A tryptophan, the bulkiest of the amino acids, sits in a helix just ahead of a proline-rich loop in the target, an AlpA family transcriptional regulator from Paraburkholderia. The sequence used may be only one domain of that protein.

Target: MSASKQHKGLRVGCTAAKLGIGISSVWHRAKTEPDFPLPIKIGANTTIWIESELDEYIERQIAKTRGTAHAPISSKTGA

Starting antibody Fv: VH: EVQLVESGGGLVQPGGSLRLSCAASGFDFSFYAMHWVRQAPGKGLEWVAATIPFFDSITYADSVKGRFTISADTSKNTAYLQMNSLRAEDTAVYYCARGSSSSRSTLHYWGQGTLVTVSS VL: DIQMTQSPSSLSASVGDRVTITCRASQSIDDYLAWYQQKPGKAPKLLIYSADDLQSGVPSRFSGSRSGTDFTLTISSLQPEDFATYYCQQSYGPLTFGQGTKVEIK

In silico complex, binder last:
């Protein structure tokens, strides 16, 4: 989680594209996976995912598959 | 600041009913997992139920299925636990707790608890 | 349900000691394991999530590790404020906690 970065919100289509999965899979994972980022509502009917939370999710999936690694090249600044 | 305040605890006879409330403030809880966790006097923690209001997602511990109902009213930023058919073993302090947006079942925020006593 | 077996149920240690608490899952739970600290009359406080990630604001003397279905919380140098009961909690399925470990000063 980055407190000092400008947050980028992704609607479900861009979230699906970022993760390389279908839109229905984004919703299914959001509903059922304990580590999949929950979306936020930024208006009456606008739902987004925070890109940095999606990046962290990808890093956790990488770690699970390939073993634990030091901070990834594209990750946030330490501390 | 994030705050969770439980209310509705009290003394109730076996077989009775009680409704607990968890009033959330400092955030829109629609998109967070809200949990109830209880602790009997001198005992450990026991998870009871969870909901994610946006998804109408609800789960229960086996020990309370069929007797307890978790719900939420997002317009009031409040989660509820309706407890029916209460038993002596339901006597506990009941905490509400919130997950994070990226880890729904890691309980980052807790209320201070409300005591439920089930006794003749 | 996934059962979490925590050991020991209590221990006595001196300030400065290395303290180790173990939690065993009844099945594979990946790294869906958190550790909490609870002091008398207070709600639990999150220490470790995802088995080995330190929660913000938690002293670095606390660490977590995993070996298969065995999880360990380590306090590298026990401090007076570390008197508490510690719980593990899995989130792979419906949440369950270990029985707790009470840490007392000698």

Residues are numbered sequentially along each chain, not by an antibody scheme, and those without a heavy-chain or light-chain label belong to the target. All structures were predicted, and every effect described came from a computed interface score rather than a measurement.

The first design applied heavy-chain F55W in CDR-H2 and heavy-chain S103G in CDR-H3 to the starting antibody, which had no reliable pose and hence no assignable contacts. The pair was predicted to diminish binding. The placement stayed uncertain, leaving no structural explanation, and the start remained the current lead.

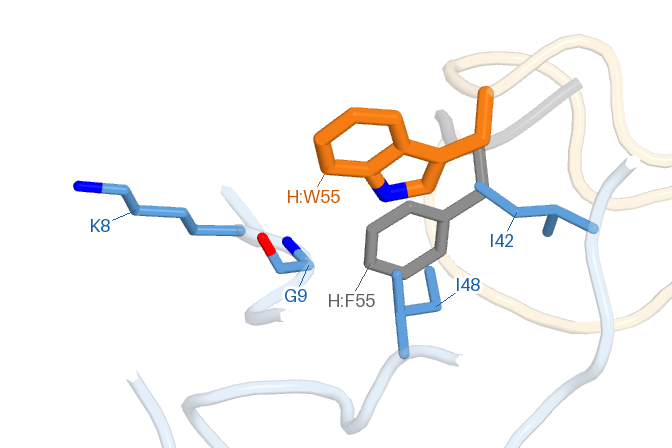
Heavy-chain F55W is shown near Lys8, Gly9, Ile42 and Ile48, with the old binder laid onto the new pose, the old side chain gray, the new one orange and target residues blue. In every panel, a dashed line is a polar contact in that particular model; the text follows the consensus of the predictions, so the two can differ.

The same two positions, still without known partners, next received heavy-chain F55Y and S103T. This design was also inferior by the score. Each mutation enlarged its side chain only modestly, by a hydroxyl or a methyl, but no dependable pose emerged to show why that mattered.

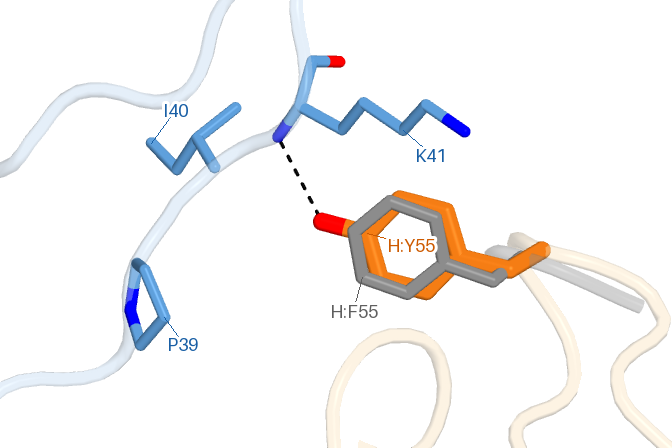
Heavy-chain F55Y appears with Pro39, Ile40 and Lys41, the old binder laid onto the new pose.

Heavy-chain S102T in CDR-H3 was paired with light-chain Y32F in CDR-L1, again at positions with no established contacts. Together they were predicted to boost binding, and the design became the current lead. A credible pose appeared, with heavy-chain Thr102 against Pro37 and Glu53, and light-chain Phe32 against Pro34 and Asp35. Gaining a methyl and shedding a hydroxyl both make a surface less polar, which plausibly suited the proline rings, although neither mutation could be credited alone.

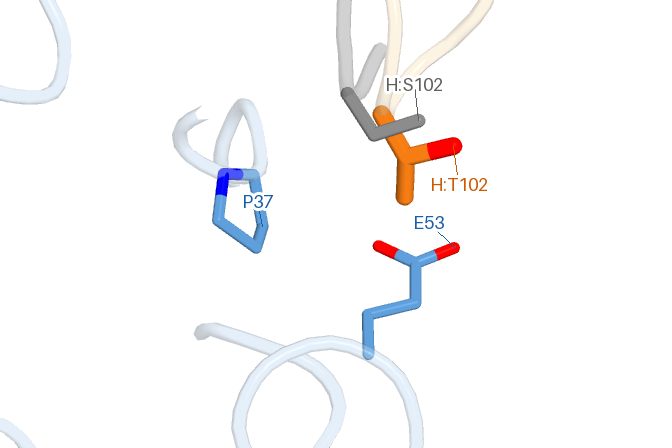
Heavy-chain S102T is shown beside Pro37 and Glu53.

Heavy-chain T102N then replaced the threonine lying on Pro37 and Glu53, while light-chain D31S replaced an aspartate that formed a salt bridge with Arg60. The score placed this design below the current lead. Heavy-chain Asn102 still met Pro37 and hydrogen-bonded to Glu56, but light-chain Ser31 had no lasting partner. One new hydrogen bond apparently could not repay the lost charge pair and the packing on Glu53.

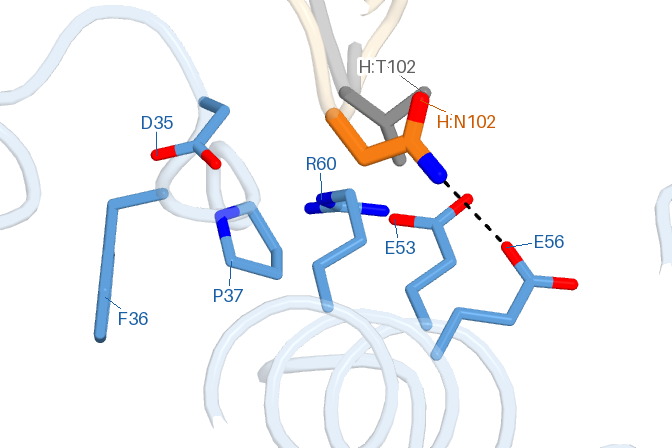
Heavy-chain T102N is shown among Asp35, Phe36, Pro37, Glu53, Glu56 and Arg60.

Heavy-chain S105N altered a CDR-H3 serine that made no consistent contact with the target. On its own, it proved superior by the score and was carried forward. The asparagine only grazed Pro34, too little to explain the gain, though it may have influenced the shape of the antibody loop.

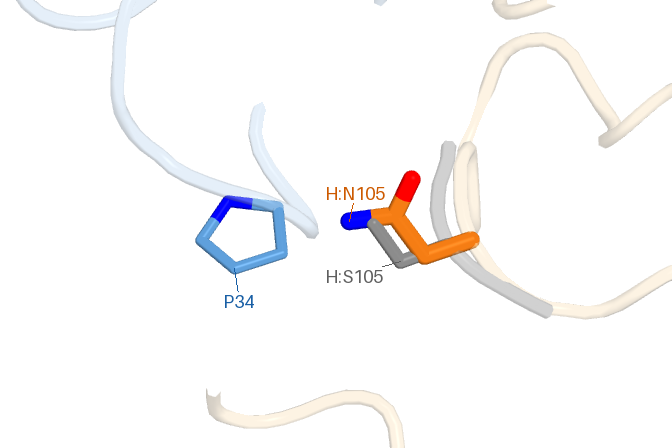
Heavy-chain S105N is shown next to Pro34.

Heavy-chain R104K and light-chain F32W came next. The CDR-H3 arginine had hydrogen-bonded to the backbone of Ala30, Glu33, Pro34 and Phe36 and rested against Pro34 and Leu38, while the phenylalanine lay on Asp35. Predicted binding diminished sharply, and the pose became unreliable. Lysine keeps the positive charge but lacks arginine's flat guanidinium group, which can donate hydrogen bonds to several carbonyls at once. That was a likely cost, though the larger tryptophan may also have crowded the interface.

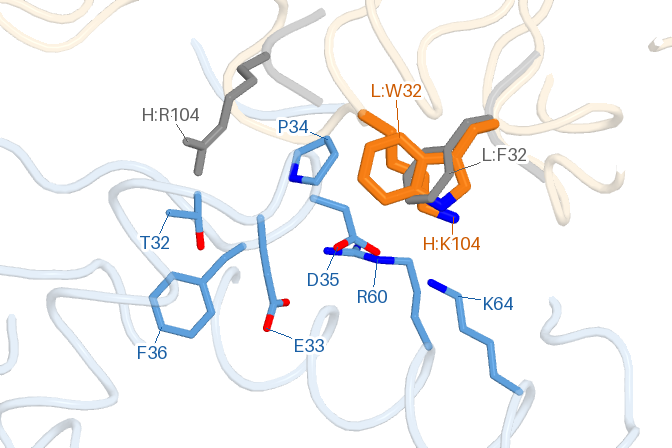
Heavy-chain R104K and light-chain F32W, laid onto the earlier design's pose, are shown with Thr32 through Phe36, Arg60 and Lys64.

Another design combined heavy-chain F55S, at a ring nestled against Trp27, Ala30 and Lys31, with heavy-chain S103G, at a serine that brushed Pro34. It was far inferior by the score. No trustworthy pose remained. Serine could hardly cover the helix surface that phenylalanine had, and glycine may have added unhelpful flexibility to CDR-H3.

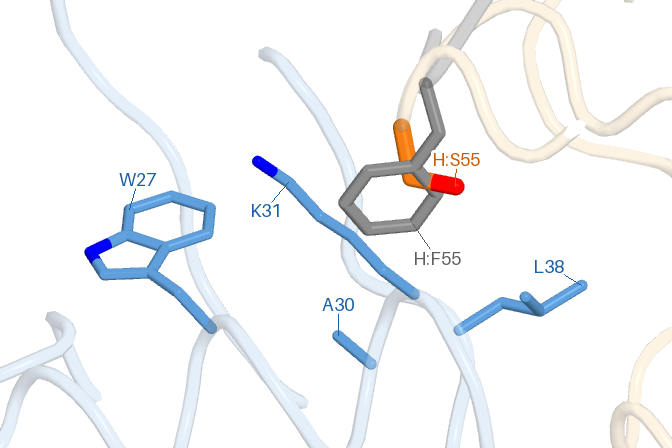
Heavy-chain F55S is shown with Trp27, Ala30, Lys31 and Leu38.

Heavy-chain S103H revisited the serine at the edge of Pro34, alongside light-chain Y92K at a CDR-L3 tyrosine with no regular partner. The combination was predicted to boost binding and took over as the current lead. Heavy-chain His103 lightly touched Pro34 and Arg60, light-chain Lys92 just reached Pro34, and light-chain Asp30 lost a salt bridge with Lys64. These contacts did not readily account for the improvement.

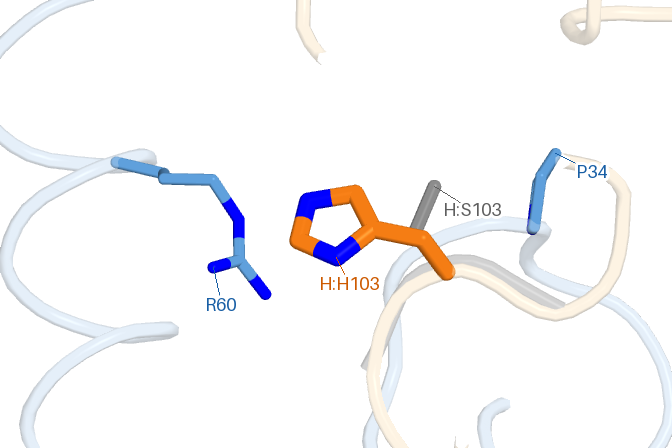
Heavy-chain S103H is shown with Pro34 and Arg60.

Heavy-chain S57T added a methyl to a CDR-H2 serine that had not steadily engaged the target. The score was essentially unchanged, so the mutation was not kept. Threonine did pack against Lys31, but a small contact with a flexible side chain was probably worth little.

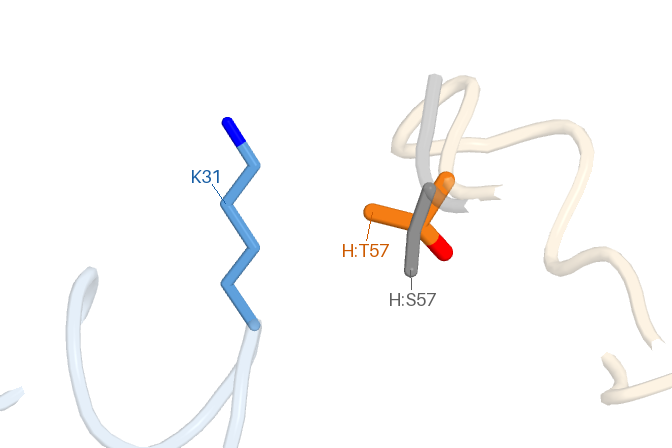
Heavy-chain S57T is shown beside Lys31.

In CDR-L2, light-chain D53S removed an aspartate that formed a salt bridge with Lys76, near the target's C-terminus. Predicted binding stayed about level, and the current lead stood. The serine found no stable partner, and heavy-chain Arg98 lost its hydrogen bond to the backbone of Ala79. Both interactions seemed dispensable, as might be expected if that tail is mobile.

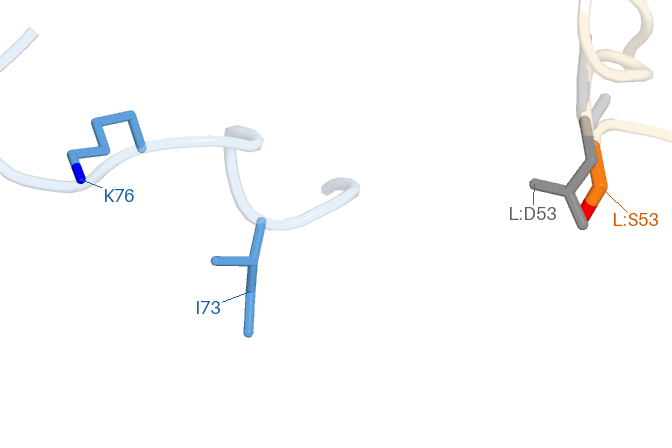
Light-chain D53S is shown near Ile73 and Lys76.

Light-chain D53N changed the same partner of Lys76, this time with heavy-chain Y109T at a CDR-H3 tyrosine that skimmed Ala79. The design tied with the current lead by the score and was set aside. Light-chain Asn53 hydrogen-bonded to Lys76, heavy-chain Thr109 made no persistent contact, and the bond from heavy-chain Arg98 to Ala79 again disappeared. This strengthened the inference that the tail contributed little.

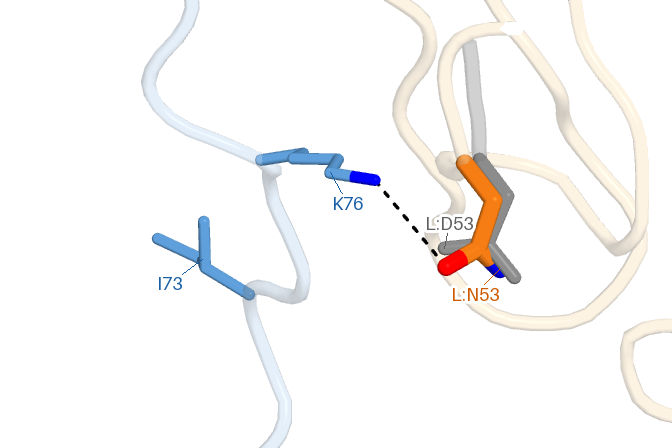
Light-chain D53N is shown near Ile73 and Lys76.

Heavy-chain F31V and F55N replaced two aromatic rings. The first, in CDR-H1, had rested on Ile40 and Lys41, and the second now spanned Trp27, Ala30, Lys31, Leu38 and Pro39. The pair was predicted to diminish binding greatly. The valine only brushed Leu38, Pro39 and Lys41, and the asparagine retained just Lys31. Heavy-chain Ile52 also left Leu38, while heavy-chain Arg98 and Arg104 lost hydrogen bonds to the backbone of Ala79 and Lys31, respectively. The smaller side chains probably left too much nonpolar surface uncovered.

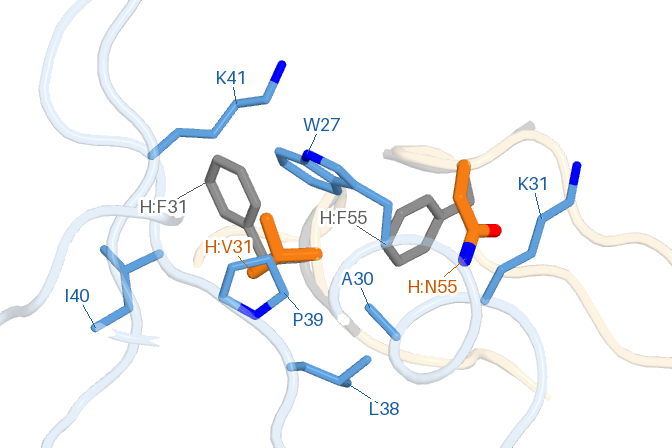
Heavy-chain F55N and F31V are shown with Trp27, Ala30, Lys31 and Leu38 through Lys41.

Heavy-chain S101N was combined with heavy-chain R104K, both in CDR-H3. The serine had hydrogen-bonded to Glu53 and to the backbone of Leu38 and Ala79, while the arginine bound the backbone at several points from Ala30 to Phe36. This design was inferior by the score. The asparagine kept only the main-chain bond to Leu38, and the lysine preserved most of the arginine's bonds but lost Phe36 and the packing on Leu38. The pose shifted, moving heavy-chain Phe31 off Ile40 and onto Trp27, Pro39 and Thr47, and separating heavy-chain Phe54 from Pro39. A thinner hydrogen-bond network may have let the antibody slide.

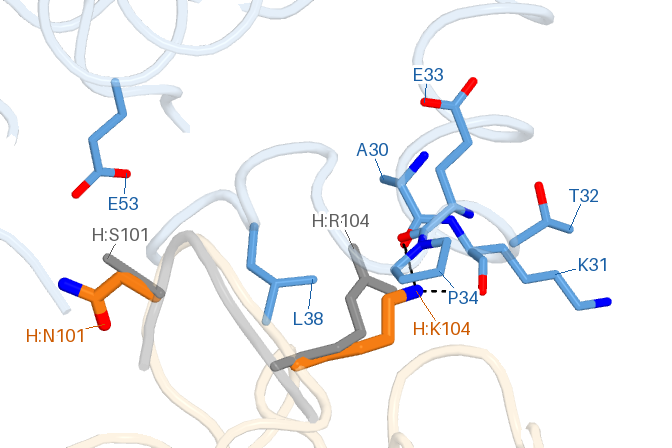
Heavy-chain R104K and S101N are shown with Ala30 through Pro34, Leu38 and Glu53.

Heavy-chain F55Y, at the ring bridging the Trp27 helix and Leu38 and Pro39, was joined by heavy-chain S101L, at the serine bonded to Leu38, Glu53 and Ala79. The score fell far below that of the current lead. The antibody could no longer be placed with confidence. Leucine's side chain cannot hydrogen-bond to Glu53, and tyrosine may have pushed a hydroxyl into a snug nonpolar site, so either could have been responsible.

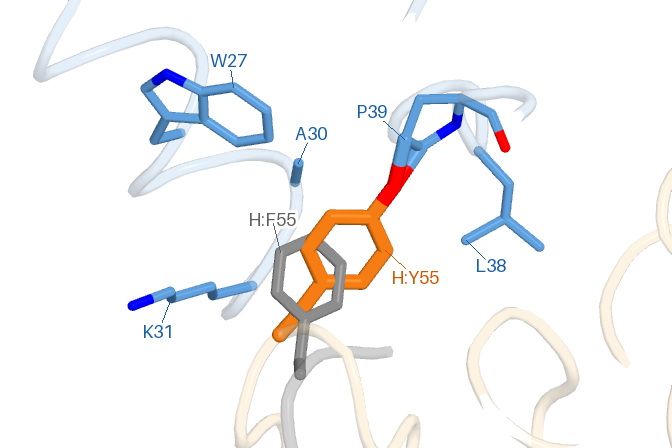
Heavy-chain F55Y is shown with Trp27, Ala30, Lys31, Leu38 and Pro39.

Heavy-chain F31W enlarged the ring on Ile40 and Lys41, and light-chain D30E lengthened a CDR-L1 aspartate that scarcely reached Lys64. The two mutations were predicted to diminish binding. The tryptophan nevertheless added Pro39 to its contacts, and the glutamate formed a salt bridge with Lys64. Heavy-chain Ile52 lost its packing on Leu38, but the contacts offered no clear explanation overall.

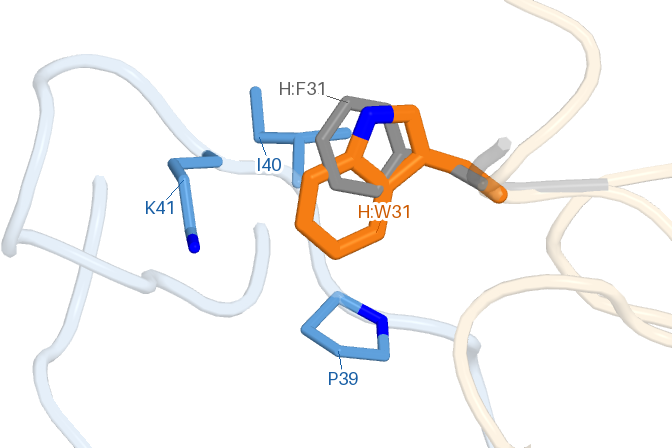
Heavy-chain F31W is shown with Pro39, Ile40 and Lys41.

Heavy-chain M34I changed a CDR-H1 methionine with no sustained target contact, and heavy-chain S101R changed the serine that hydrogen-bonded to Leu38, Glu53 and Ala79. Superior by the score, this design became the current lead. The arginine kept the main-chain bond to Leu38, added another hydrogen bond to that residue's backbone, packed against it and formed a salt bridge with Glu53. Unlike asparagine or leucine, it offered both a long stem and a charge complementary to the glutamate. That made it the likelier contributor, although the isoleucine, still away from the target, could have acted indirectly. The gain came despite losing the contacts of heavy-chain Ile52 with Leu38 and heavy-chain Arg98 with Ala79.

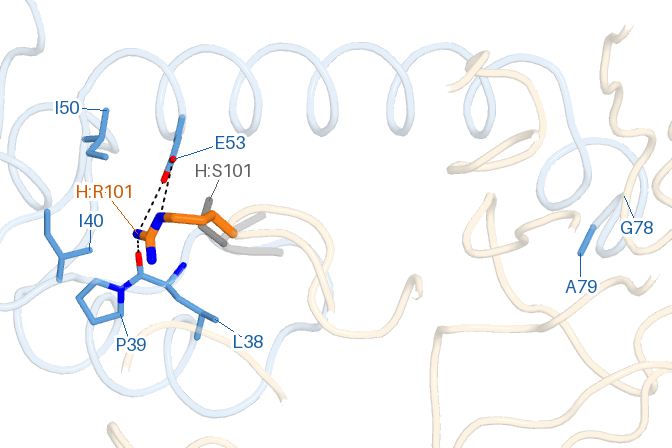
Heavy-chain S101R is shown with Leu38, Pro39, Ile40, Ile50, Glu53, Gly78 and Ala79.

Heavy-chain F31W was then made alone, where the phenylalanine still lay on Ile40 and Lys41. It left predicted binding much the same and was not adopted. The tryptophan packed only on Ile40, while heavy-chain Arg101 gained packing on Glu53 and heavy-chain Phe55 lost Leu38. The larger ring seemed tolerated without being useful. This hinted that light-chain D30E had caused the earlier decline, though the two designs had different backgrounds.

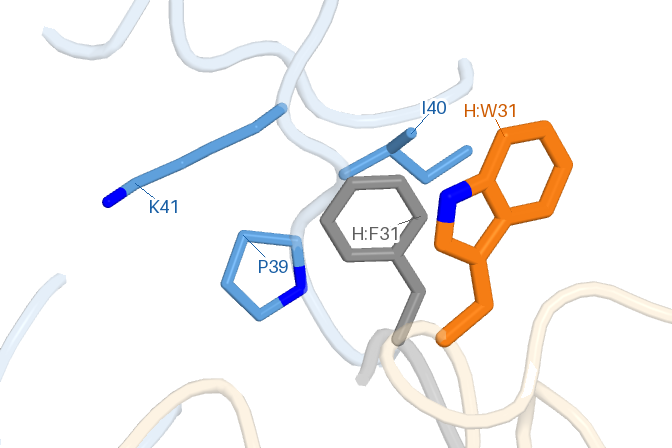
Heavy-chain F31W is shown on the Arg101 background with target residues Pro39, Ile40 and Lys41.

The best design overall carried heavy-chain M34I, S101R, S102T, S103H and S105N, with light-chain Y32F and Y92K. It was far superior to the start by the score, and its interface was predicted with confidence.

Best design: VH: EVQLVESGGGLVQPGGSLRLSCAASGFDFSFYAIHWVRQAPGKGLEWVAATIPFFDSITYADSVKGRFTISADTSKNTAYLQMNSLRAEDTAVYYCARGSRTHRNTLHYWGQGTLVTVSS VL: DIQMTQSPSSLSASVGDRVTITCRASQSIDDFLAWYQQKPGKAPKLLIYSADDLQSGVPSRFSGSRSGTDFTLTISSLQPEDFATYYCQQSKGPLTFGQGTKVEIK

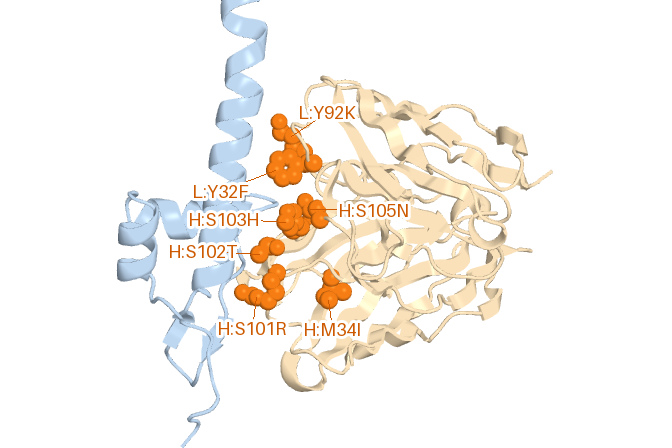
The whole final complex is shown with the target pale blue, the binder pale orange and side chains that differ from the start as orange spheres.

For this target, the predictions favored a binder that gripped the loop from Glu33 to Pro39 with two arginines. Heavy-chain Arg104 bonded to the backbone of Ala30, Glu33, Pro34 and Phe36, while heavy-chain Arg101 held Leu38 and paired with Glu53. Between them, a small threonine at heavy-chain 102 fitted against Pro37, and a histidine at heavy-chain 103 leaned on Arg60.

Around that core, the favored side chains were aromatic. Heavy-chain Phe55 covered Trp27, Ala30, Lys31, Leu38 and Pro39, and heavy-chain Phe31 covered Ile40 and Lys41. Heavy-chain Phe54, never varied, lay on Pro39, Lys41 and Thr47, and light-chain Phe32 lay on Pro34 and Asp35.

The predictions argued against replacing heavy-chain Phe55, shrinking heavy-chain Phe31, using lysine at heavy-chain 104, or placing asparagine or leucine at heavy-chain 101, although each of these was tested only alongside another mutation. They gave little reward for contacts with the C-terminal tail, and no reason to assume that an extra salt bridge at the rim would help.